# Varying a minibinder against a SpoU methyltransferase

One tyrosine on the target meets both helices of a 70-residue minibinder, lying against a phenylalanine from the first while its backbone hydrogen-bonds to a glutamine from the second. The target is a bacterial tRNA/rRNA methyltransferase SpoU type domain-containing protein.

Target sequence: MDIDLSLEKLAPYVTDARKAKIDASLGQRIGSVHVAVEAPSDPHNAAAIVRTCEALGGLHVHVIKAEGKALHAKRTTQGSYRWILPHHHADFETFEQSLPQNTMIAGAVMNEGLPLDQLPLDQPICLLFGNEHRGISDEAKNRCDTFFHIPMHGMCESLNLSVAAAMSLQLILTRKRKLLKKSGDLNQKELKSLRLAYYLNSVSERLANELLDN

Starting binder: HMTLEQRIIKEFLKTRKDFRDADDEFNRSGSDDAIRVFVKALIAHLTVQRLLLSYASDPDVEAKFLAFLQ

Computed backbone of the complex, before any changes:
Amino acid sequence: MDIDLSLEKLAPYVTDARKAKIDASLGQRIGSVHVAVEAPSDPHNAAAIVRTCEALGGLHVHVIKAEGKALHAKRTTQGSYRWILPHHHADFETFEQSLPQNTMIAGAVMNEGLPLDQLPLDQPICLLFGNEHRGISDEAKNRCDTFFHIPMHGMCESLNLSVAAAMSLQLILTRKRKLLKKSGDLNQKELKSLRLAYYLNSVSERLANELLDN
Amino acid sequence: HMTLEQRIIKEFLKTRKDFRDADDEFNRSGSDDAIRVFVKALIAHLTVQRLLLSYASDPDVEAKFLAFLQ
Repeated sequence: MDIDLSLEKLAPYVTDARKAKIDASLGQRIGSVHVAVEAPSDPHNAAAIVRTCEALGGLHVHVIKAEGKALHAKRTTQGSYRWILPHHHADFETFEQSLPQNTMIAGAVMNEGLPLDQLPLDQPICLLFGNEHRGISDEAKNRCDTFFHIPMHGMCESLNLSVAAAMSLQLILTRKRKLLKKSGDLNQKELKSLRLAYYLNSVSERLANELLDN
Repeated sequence: HMTLEQRIIKEFLKTRKDFRDADDEFNRSGSDDAIRVFVKALIAHLTVQRLLLSYASDPDVEAKFLAFLQ
């Protein structure tokens, strides 16, 4: 059995308004831009990055070596994790191995590397942010392909982690859509799999089980 | 009798329920044990969600799903 049959069984139970929203959202997803955060410790920052990535049309969020209670503020996401692919990695090597081949890892640093608006986008890219206090570890810096910064023009030298991620995602996703000359970059297989998950998240567990058991 | 797809969907729904139940208990008690259960349930559900979302495009999905079940 394939995904098409499961979609056919679920479709009558998803409203036309919800289907339209799902179609619009999926058509605007950019899977070739990843965001990652190393060793986040504040749960609100990790959750805000997930919510922001979803809202801006990203797909992949990586959390590497989460510390303390960093994963405990799920409510800040407002359920946004359901519509994208959050990844949790125990170490940097596992994160690095999870990335598509030829993905550029661009580490966010203070006053070094390329200005954010000059990052090359001709291949998949992952924007890597560091811990709220320590920044990117030496291990992570040694594995980045390039570095970038958000140009600052005031007295403050740094931004809150989730704010820096949000500003970077907004600019990079905008630039990527202009480069691609389309709103999203997912292929038909990816779209079909995501649609199934969106439909399953649009109905109750009881209903989904009843429809798919038969 | 269940296909791989059906098995992944059922696990997705099961882990979603477990995660929601763990979230409710964490909000009720706030205990360290409830927090640990919540984090494990969250990670489990997101793992299965990723398998479902990549099902049609990942040739290794069956092996990853079987590894998750162990």

All structures and effects here come from computation, with none measured by experiment. Each variant builds on the current lead, the best design so far.

## Arginine 16 to tyrosine

Problem: Binder Arg16 hydrogen-bonds to target Asn201 and the Leu200 backbone. How does tyrosine compare?

Solution: The variant is predicted to bind more weakly, with no reliable pose. A rigid ring may be unable to reproduce those bonds.

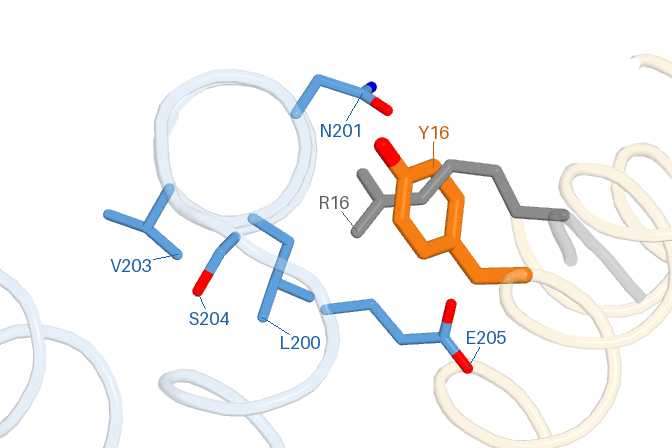
Arginine 16 (gray) to tyrosine (orange), with target Leu200, Asn201 and Glu205 (blue). Only one of the repeated predictions is pictured each time, with dashes for its possible hydrogen bonds; the text goes by what most predictions agree on, which may be fewer bonds.

## Arginine 16 to lysine, isoleucine 43 to serine

Problem: Unlike Arg16, binder Ile43 has no steady target partner. What happens when both change?

Solution: The pair is expected to enhance affinity and becomes the current lead. Lys16 keeps the bond to target Asn201 and lies against the oppositely charged Glu205, while Ser43 makes no steady contact. Neither mutation can be credited alone.

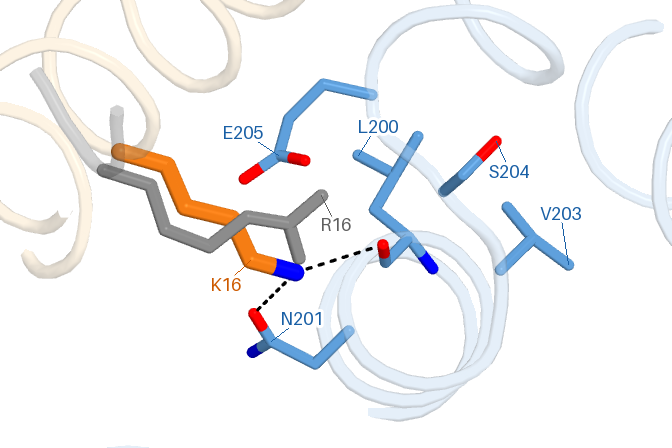
Arginine 16 to lysine, with target Asn201 and Glu205.

## Leucine 13 to valine, isoleucine 35 to valine

Problem: Binder Leu13 rests on target Glu205, Ala208 and Asn209, while Ile35 grazes target His72. What does shortening both do?

Solution: It is expected to reduce affinity, and no dependable pose emerges. Valine may reach too little of the target, and it also suits helices less well than leucine.

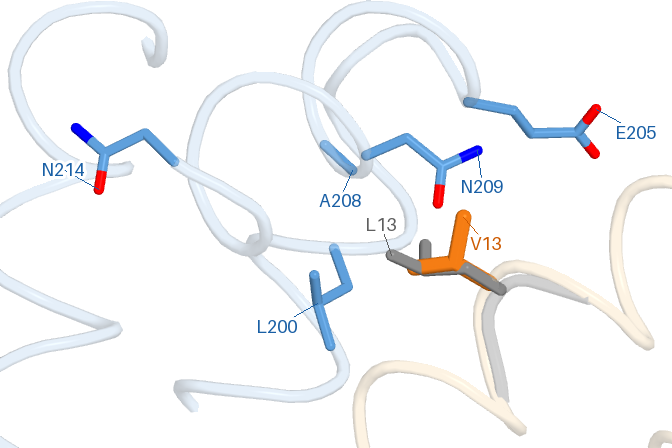
Leucine 13 to valine, with target Glu205, Ala208 and Asn209.

## Glutamate 5 to methionine, leucine 13 to lysine

Problem: Binder Glu5 touches target Asp2 and Ile3, bonding to the latter's backbone, and Leu13 covers target Ala208. What if position 5 loses a charge and 13 gains one?

Solution: This is expected to be a weaker binder, with an uncertain placement. Losing Leu13 is again a suspect, though neither variant isolates it.

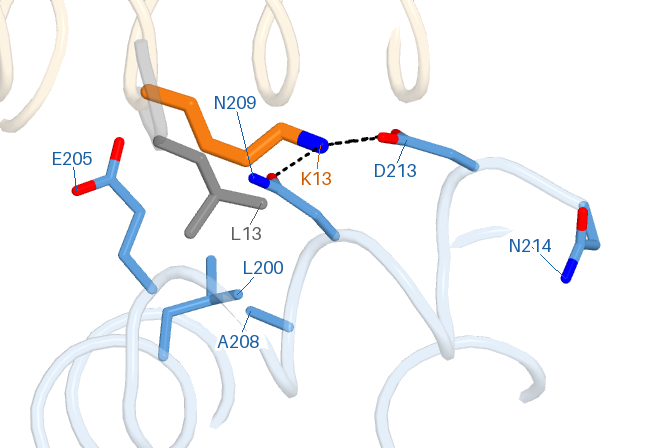
Leucine 13 to lysine, with target Glu205, Ala208 and Asn209.

## Lysine 10 to leucine, aspartate 23 to tryptophan

Problem: In the current lead, Lys10 lacks a steady partner and Asp23 forms a salt bridge with target Lys74. How do hydrophobic replacements fare?

Solution: The variant is predicted to bind more weakly and cannot be confidently placed. Trading a charge pair for a bulky ring is a plausible cause.

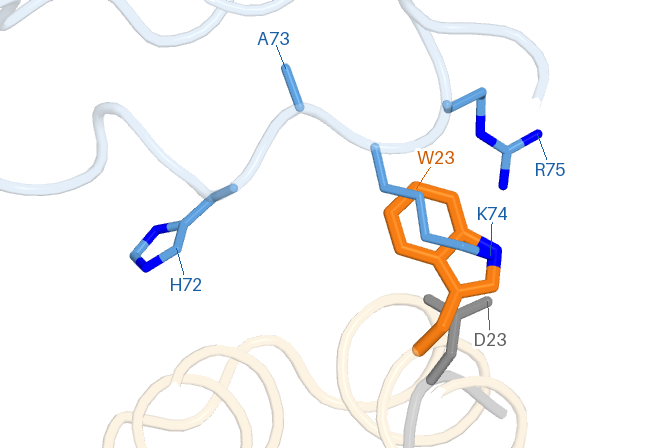
Aspartate 23 to tryptophan, with target Lys74 and Arg75.

## Glutamate 5 to leucine, lysine 10 to threonine

Problem: Binder Glu5 sits against target Asp2 and Ile3, while binder Lys10 remains unengaged. What follows from removing both charges?

Solution: The result is expected to be a far stronger binder and becomes the current lead. Leu5 loses the backbone bond but touches target Asp2, Ile3 and now Leu196, which also exchanges binder Ile9 for Leu52. Thr10 has no steady partner here. Leucine probably suits this partly hydrophobic spot better than an acid beside Asp2, though the two effects are not separated.

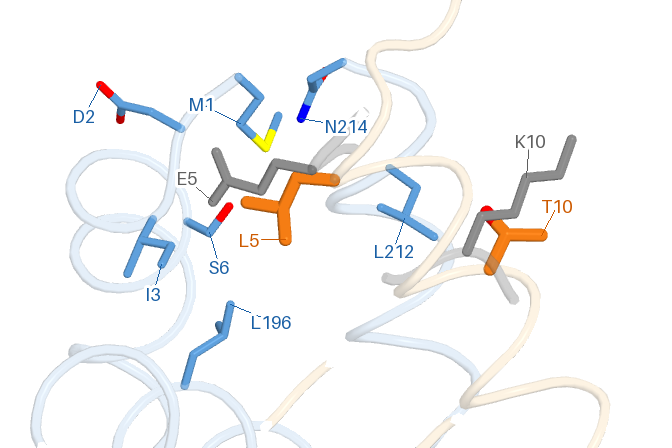
Glutamate 5 to leucine and lysine 10 to threonine, with target Asp2, Ile3, Leu196 and Asn214.

## Isoleucine 9 to tyrosine

Problem: Binder Ile9 nestles against target Leu200 and Leu212. What does a larger side chain do here?

Solution: It is expected to reduce affinity sharply. Tyr9 adds target Ala208 and Asn209, but binder Leu5 leaves target Asp2 and Ile3, and binder Gln6 leaves target Met1. The ring seems to displace the start of the first helix.

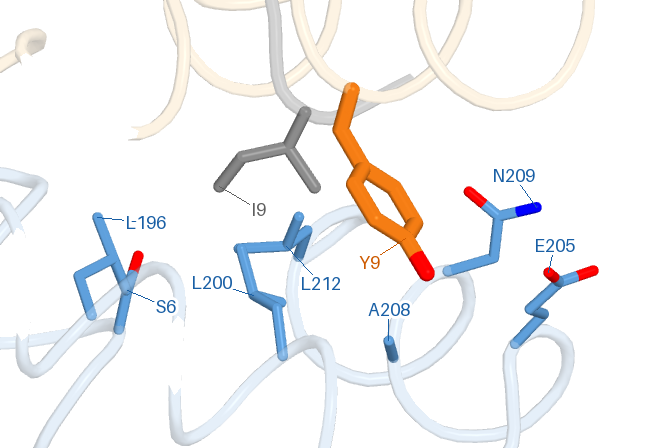
Isoleucine 9 to tyrosine, with target Leu200, Ala208, Asn209 and Leu212.

## Phenylalanine 38 to alanine, leucine 46 to methionine

Problem: On the binder's second helix, Phe38 meets target His72, and Leu46 meets target Pro86 and His88. How much do their identities matter?

Solution: Predicted affinity hardly changes, and the current lead stays. Ala38 only brushes His72, while Met46 trades His88 for target Tyr81. The Phe38 ring may be dispensable, or the effects may cancel.

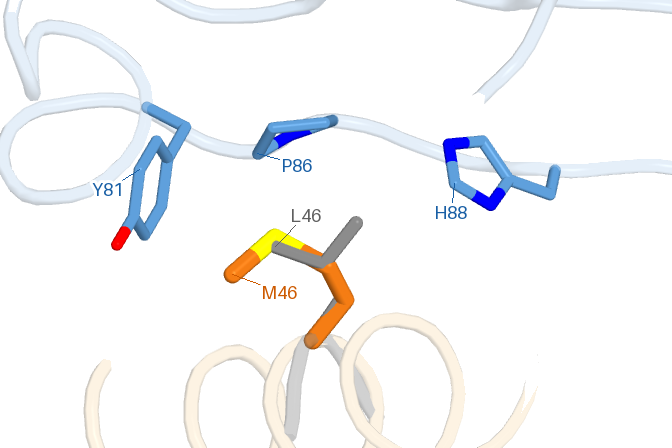
Leucine 46 to methionine, with target Tyr81, Pro86 and His88.

## Leucine 5 to histidine, phenylalanine 38 to tyrosine

Problem: Binder Leu5 contacts target Asp2, Ile3 and Leu196, and Phe38 contacts target His72. What if both become more polar?

Solution: The variant is predicted to bind far more weakly. His5 hydrogen-bonds to target Ser6 and the Asp2 backbone, and Tyr38 to the target's Leu71 backbone, yet binder positions 5 and 52 both lose Leu196. The new bonds apparently cannot repay the lost hydrophobic contact.

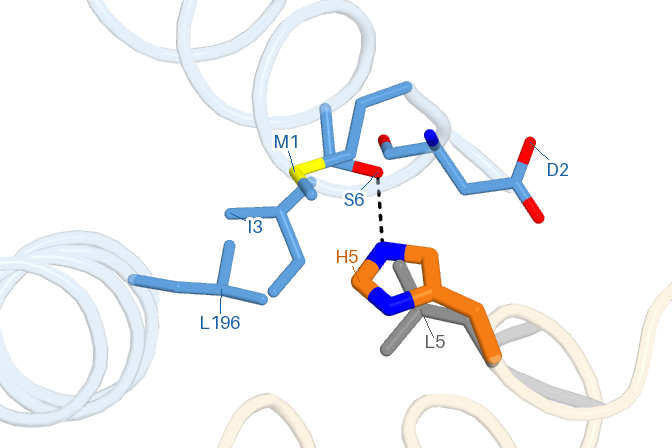
Leucine 5 to histidine, with target Asp2, Ser6 and Leu196.

## Phenylalanine 12 to tyrosine, lysine 17 to phenylalanine

Problem: Binder Phe12 leans on target Leu200, and Lys17 skims target Glu205. What do these aromatic replacements bring?

Solution: A weaker binder is expected, although Tyr12 keeps Leu200 and bonds to target Asn201, and Phe17 still skims Glu205. The contacts do not explain the loss.

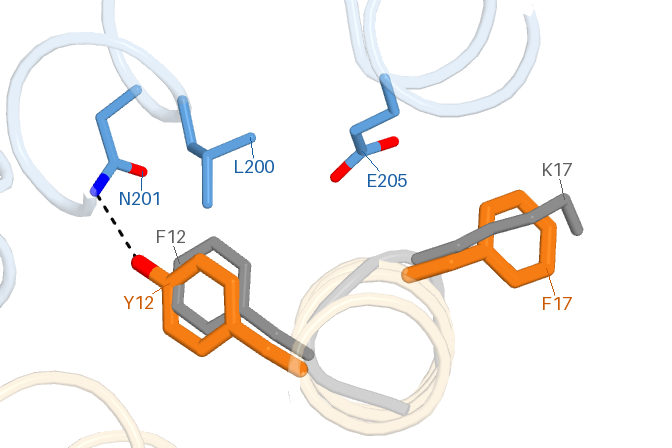
Phenylalanine 12 to tyrosine and lysine 17 to phenylalanine, with target Leu200, Asn201 and Glu205.

## Leucine 53 to alanine

Problem: Binder Leu53 sits among target Leu85, Leu194 and Ala197. What happens when it shrinks?

Solution: This variant is predicted to bind far more tightly and becomes the current lead. Ala53 still touches both leucines. Binder Ser43 and Arg50 gain hydrogen bonds to target His88 and His87 respectively, and binder Leu46 reaches target Tyr81. The smaller side chain probably lets the second helix settle closer.

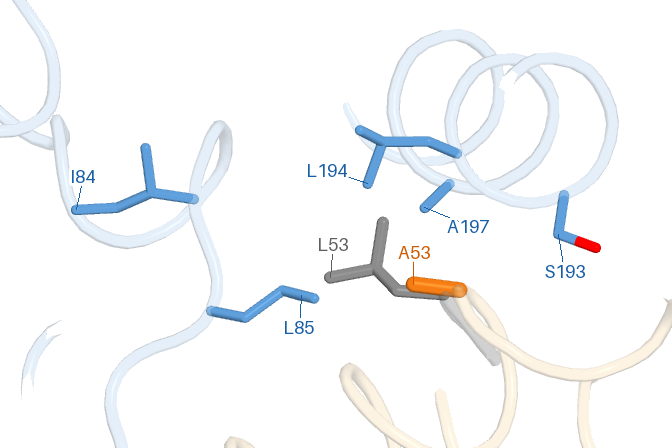
Leucine 53 to alanine, with target Leu85, Leu194 and Ala197.

## Threonine 3 to serine, aspartate 23 to glutamate

Problem: Thr3, in a binder loop, bonds to the target's Met1 backbone, and Asp23 pairs with target Lys74. Do conservative mutations matter here?

Solution: Expected affinity is about the same, so neither is kept. Ser3 loses the bond, but Glu23 preserves the salt bridge, suggesting that either acid serves.

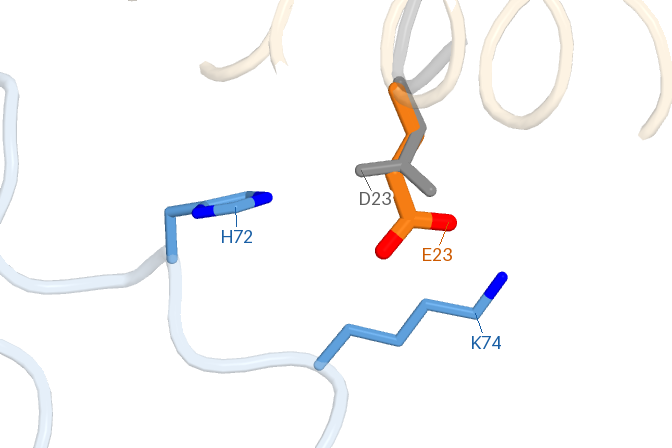
Aspartate 23 to glutamate, with target His72 and Lys74.

## Glutamine 6 to aspartate, alanine 56 to leucine

Problem: Binder Gln6 touches target Met1, while Ala56 touches target Lys189 and bonds through its backbone to target Ser193. How does this pair of replacements fare?

Solution: The variant is predicted to bind about as tightly, and the current lead stands. Asp6 bonds to the Met1 backbone and Leu56 adds target Ile3 and Lys192, but binder Tyr55 loses Ile3 and binder Ser57 loses Lys189. Gains and losses may balance.

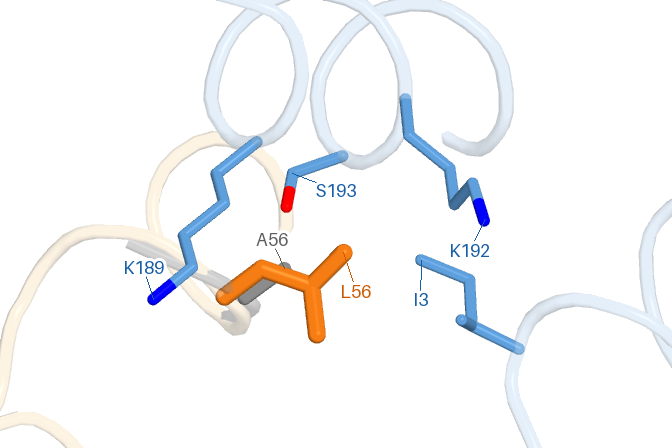
Alanine 56 to leucine, with target Ile3, Lys189 and Lys192.

## Leucine 52 to asparagine

Problem: Binder Leu52 lies on target Leu196 and Ala197. How does a polar residue of similar size compare?

Solution: It is expected to reduce affinity. Asn52 makes only glancing contacts, and its amide is probably a poor match for this hydrophobic surface.

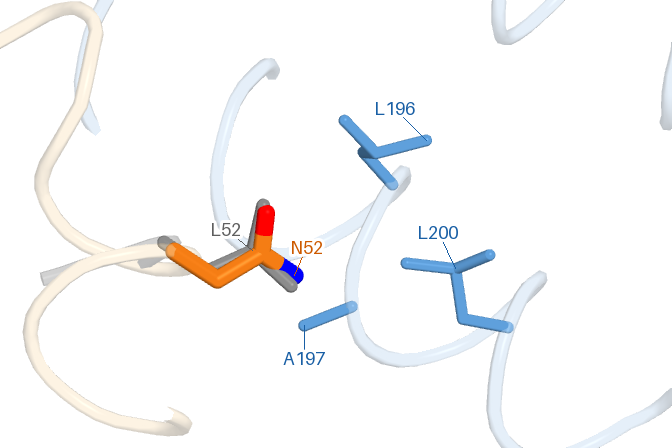
Leucine 52 to asparagine, with target Leu196, Ala197 and Leu200.

## Lysine 16 to arginine

Problem: Binder Lys16 bonds to target Asn201 and touches Glu205. What does restoring arginine do?

Solution: Predicted affinity is essentially unchanged, and lysine stays. Arg16 regains the bond to the target's Leu200 backbone, while binder Arg20 loses its salt bridge with Glu205. Either long, positive side chain appears suitable.

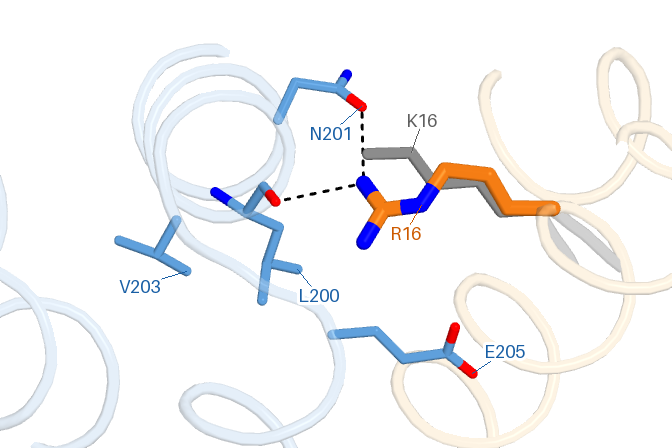
Lysine 16 to arginine, with target Leu200, Asn201 and Glu205.

## Leucine 52 to phenylalanine, alanine 53 to glycine

Problem: Binder Leu52 covers target Leu196 and Ala197, and Ala53 meets target Leu85 and Leu194. What if one grows while the other shrinks?

Solution: This is expected to be a far weaker binder. Phe52 adds target Leu200, but Gly53 loses Leu85 and scarcely reaches Leu194. Glycine may leave a gap or loosen the helix, or the ring may crowd the interface.

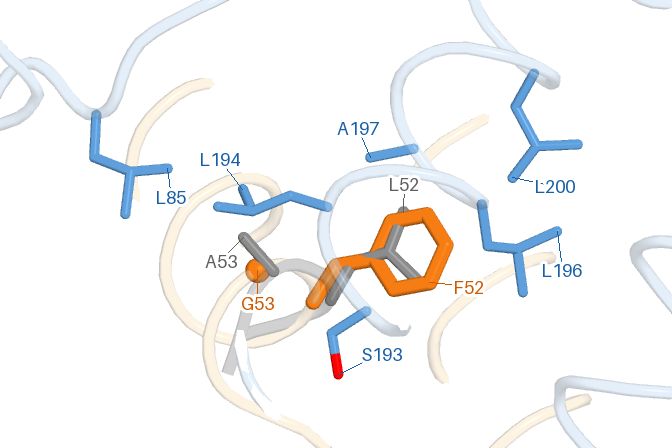
Leucine 52 to phenylalanine and alanine 53 to glycine, with target Leu85, Leu194, Leu196 and Leu200.

## What the target wants

The best design is the leucine 53 to alanine variant, which also carries Leu5, Thr10, Lys16 and Ser43. It has a confidently modelled interface and is predicted to bind far more tightly than the start.

Final binder: HMTLLQRIITEFLKTKKDFRDADDEFNRSGSDDAIRVFVKALSAHLTVQRLLASYASDPDVEAKFLAFLQ

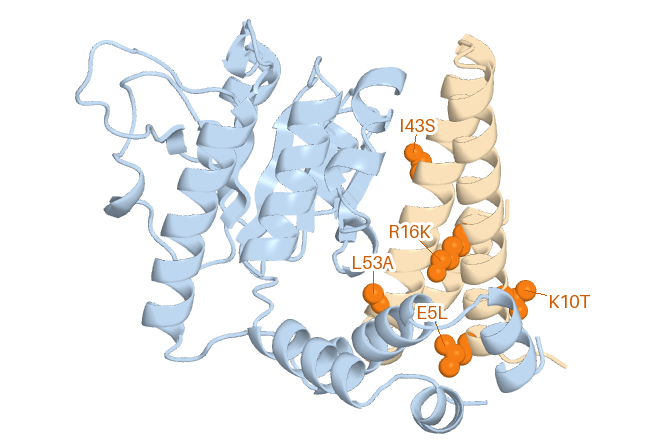
The final complex, with the target pale blue, the binder pale orange and side chains that differ from the start as orange spheres.

The predictions favor moderately sized hydrophobic residues against target Ile3, Leu196, Leu200 and Ala208: binder Leu5, Ile9, Leu52 and probably Leu13, alongside Phe12. At binder position 53 they favor alanine, small yet still touching target Leu85 and Leu194.

Around this core, they favor lysine or arginine at 16 for target Asn201 and an acid at 23 for target Lys74. In the final model, binder Ser43 and Arg50 bond to target His88 and His87, while binder Phe19, Leu46 and Gln49 surround target Tyr81.

The predictions disfavor tyrosine at binder position 9 or 16 and asparagine at 52. Paired mutations also cast doubt on histidine at 5 and on phenylalanine at 52 beside glycine at 53. An added contact is best judged by what it does to the rest of the interface.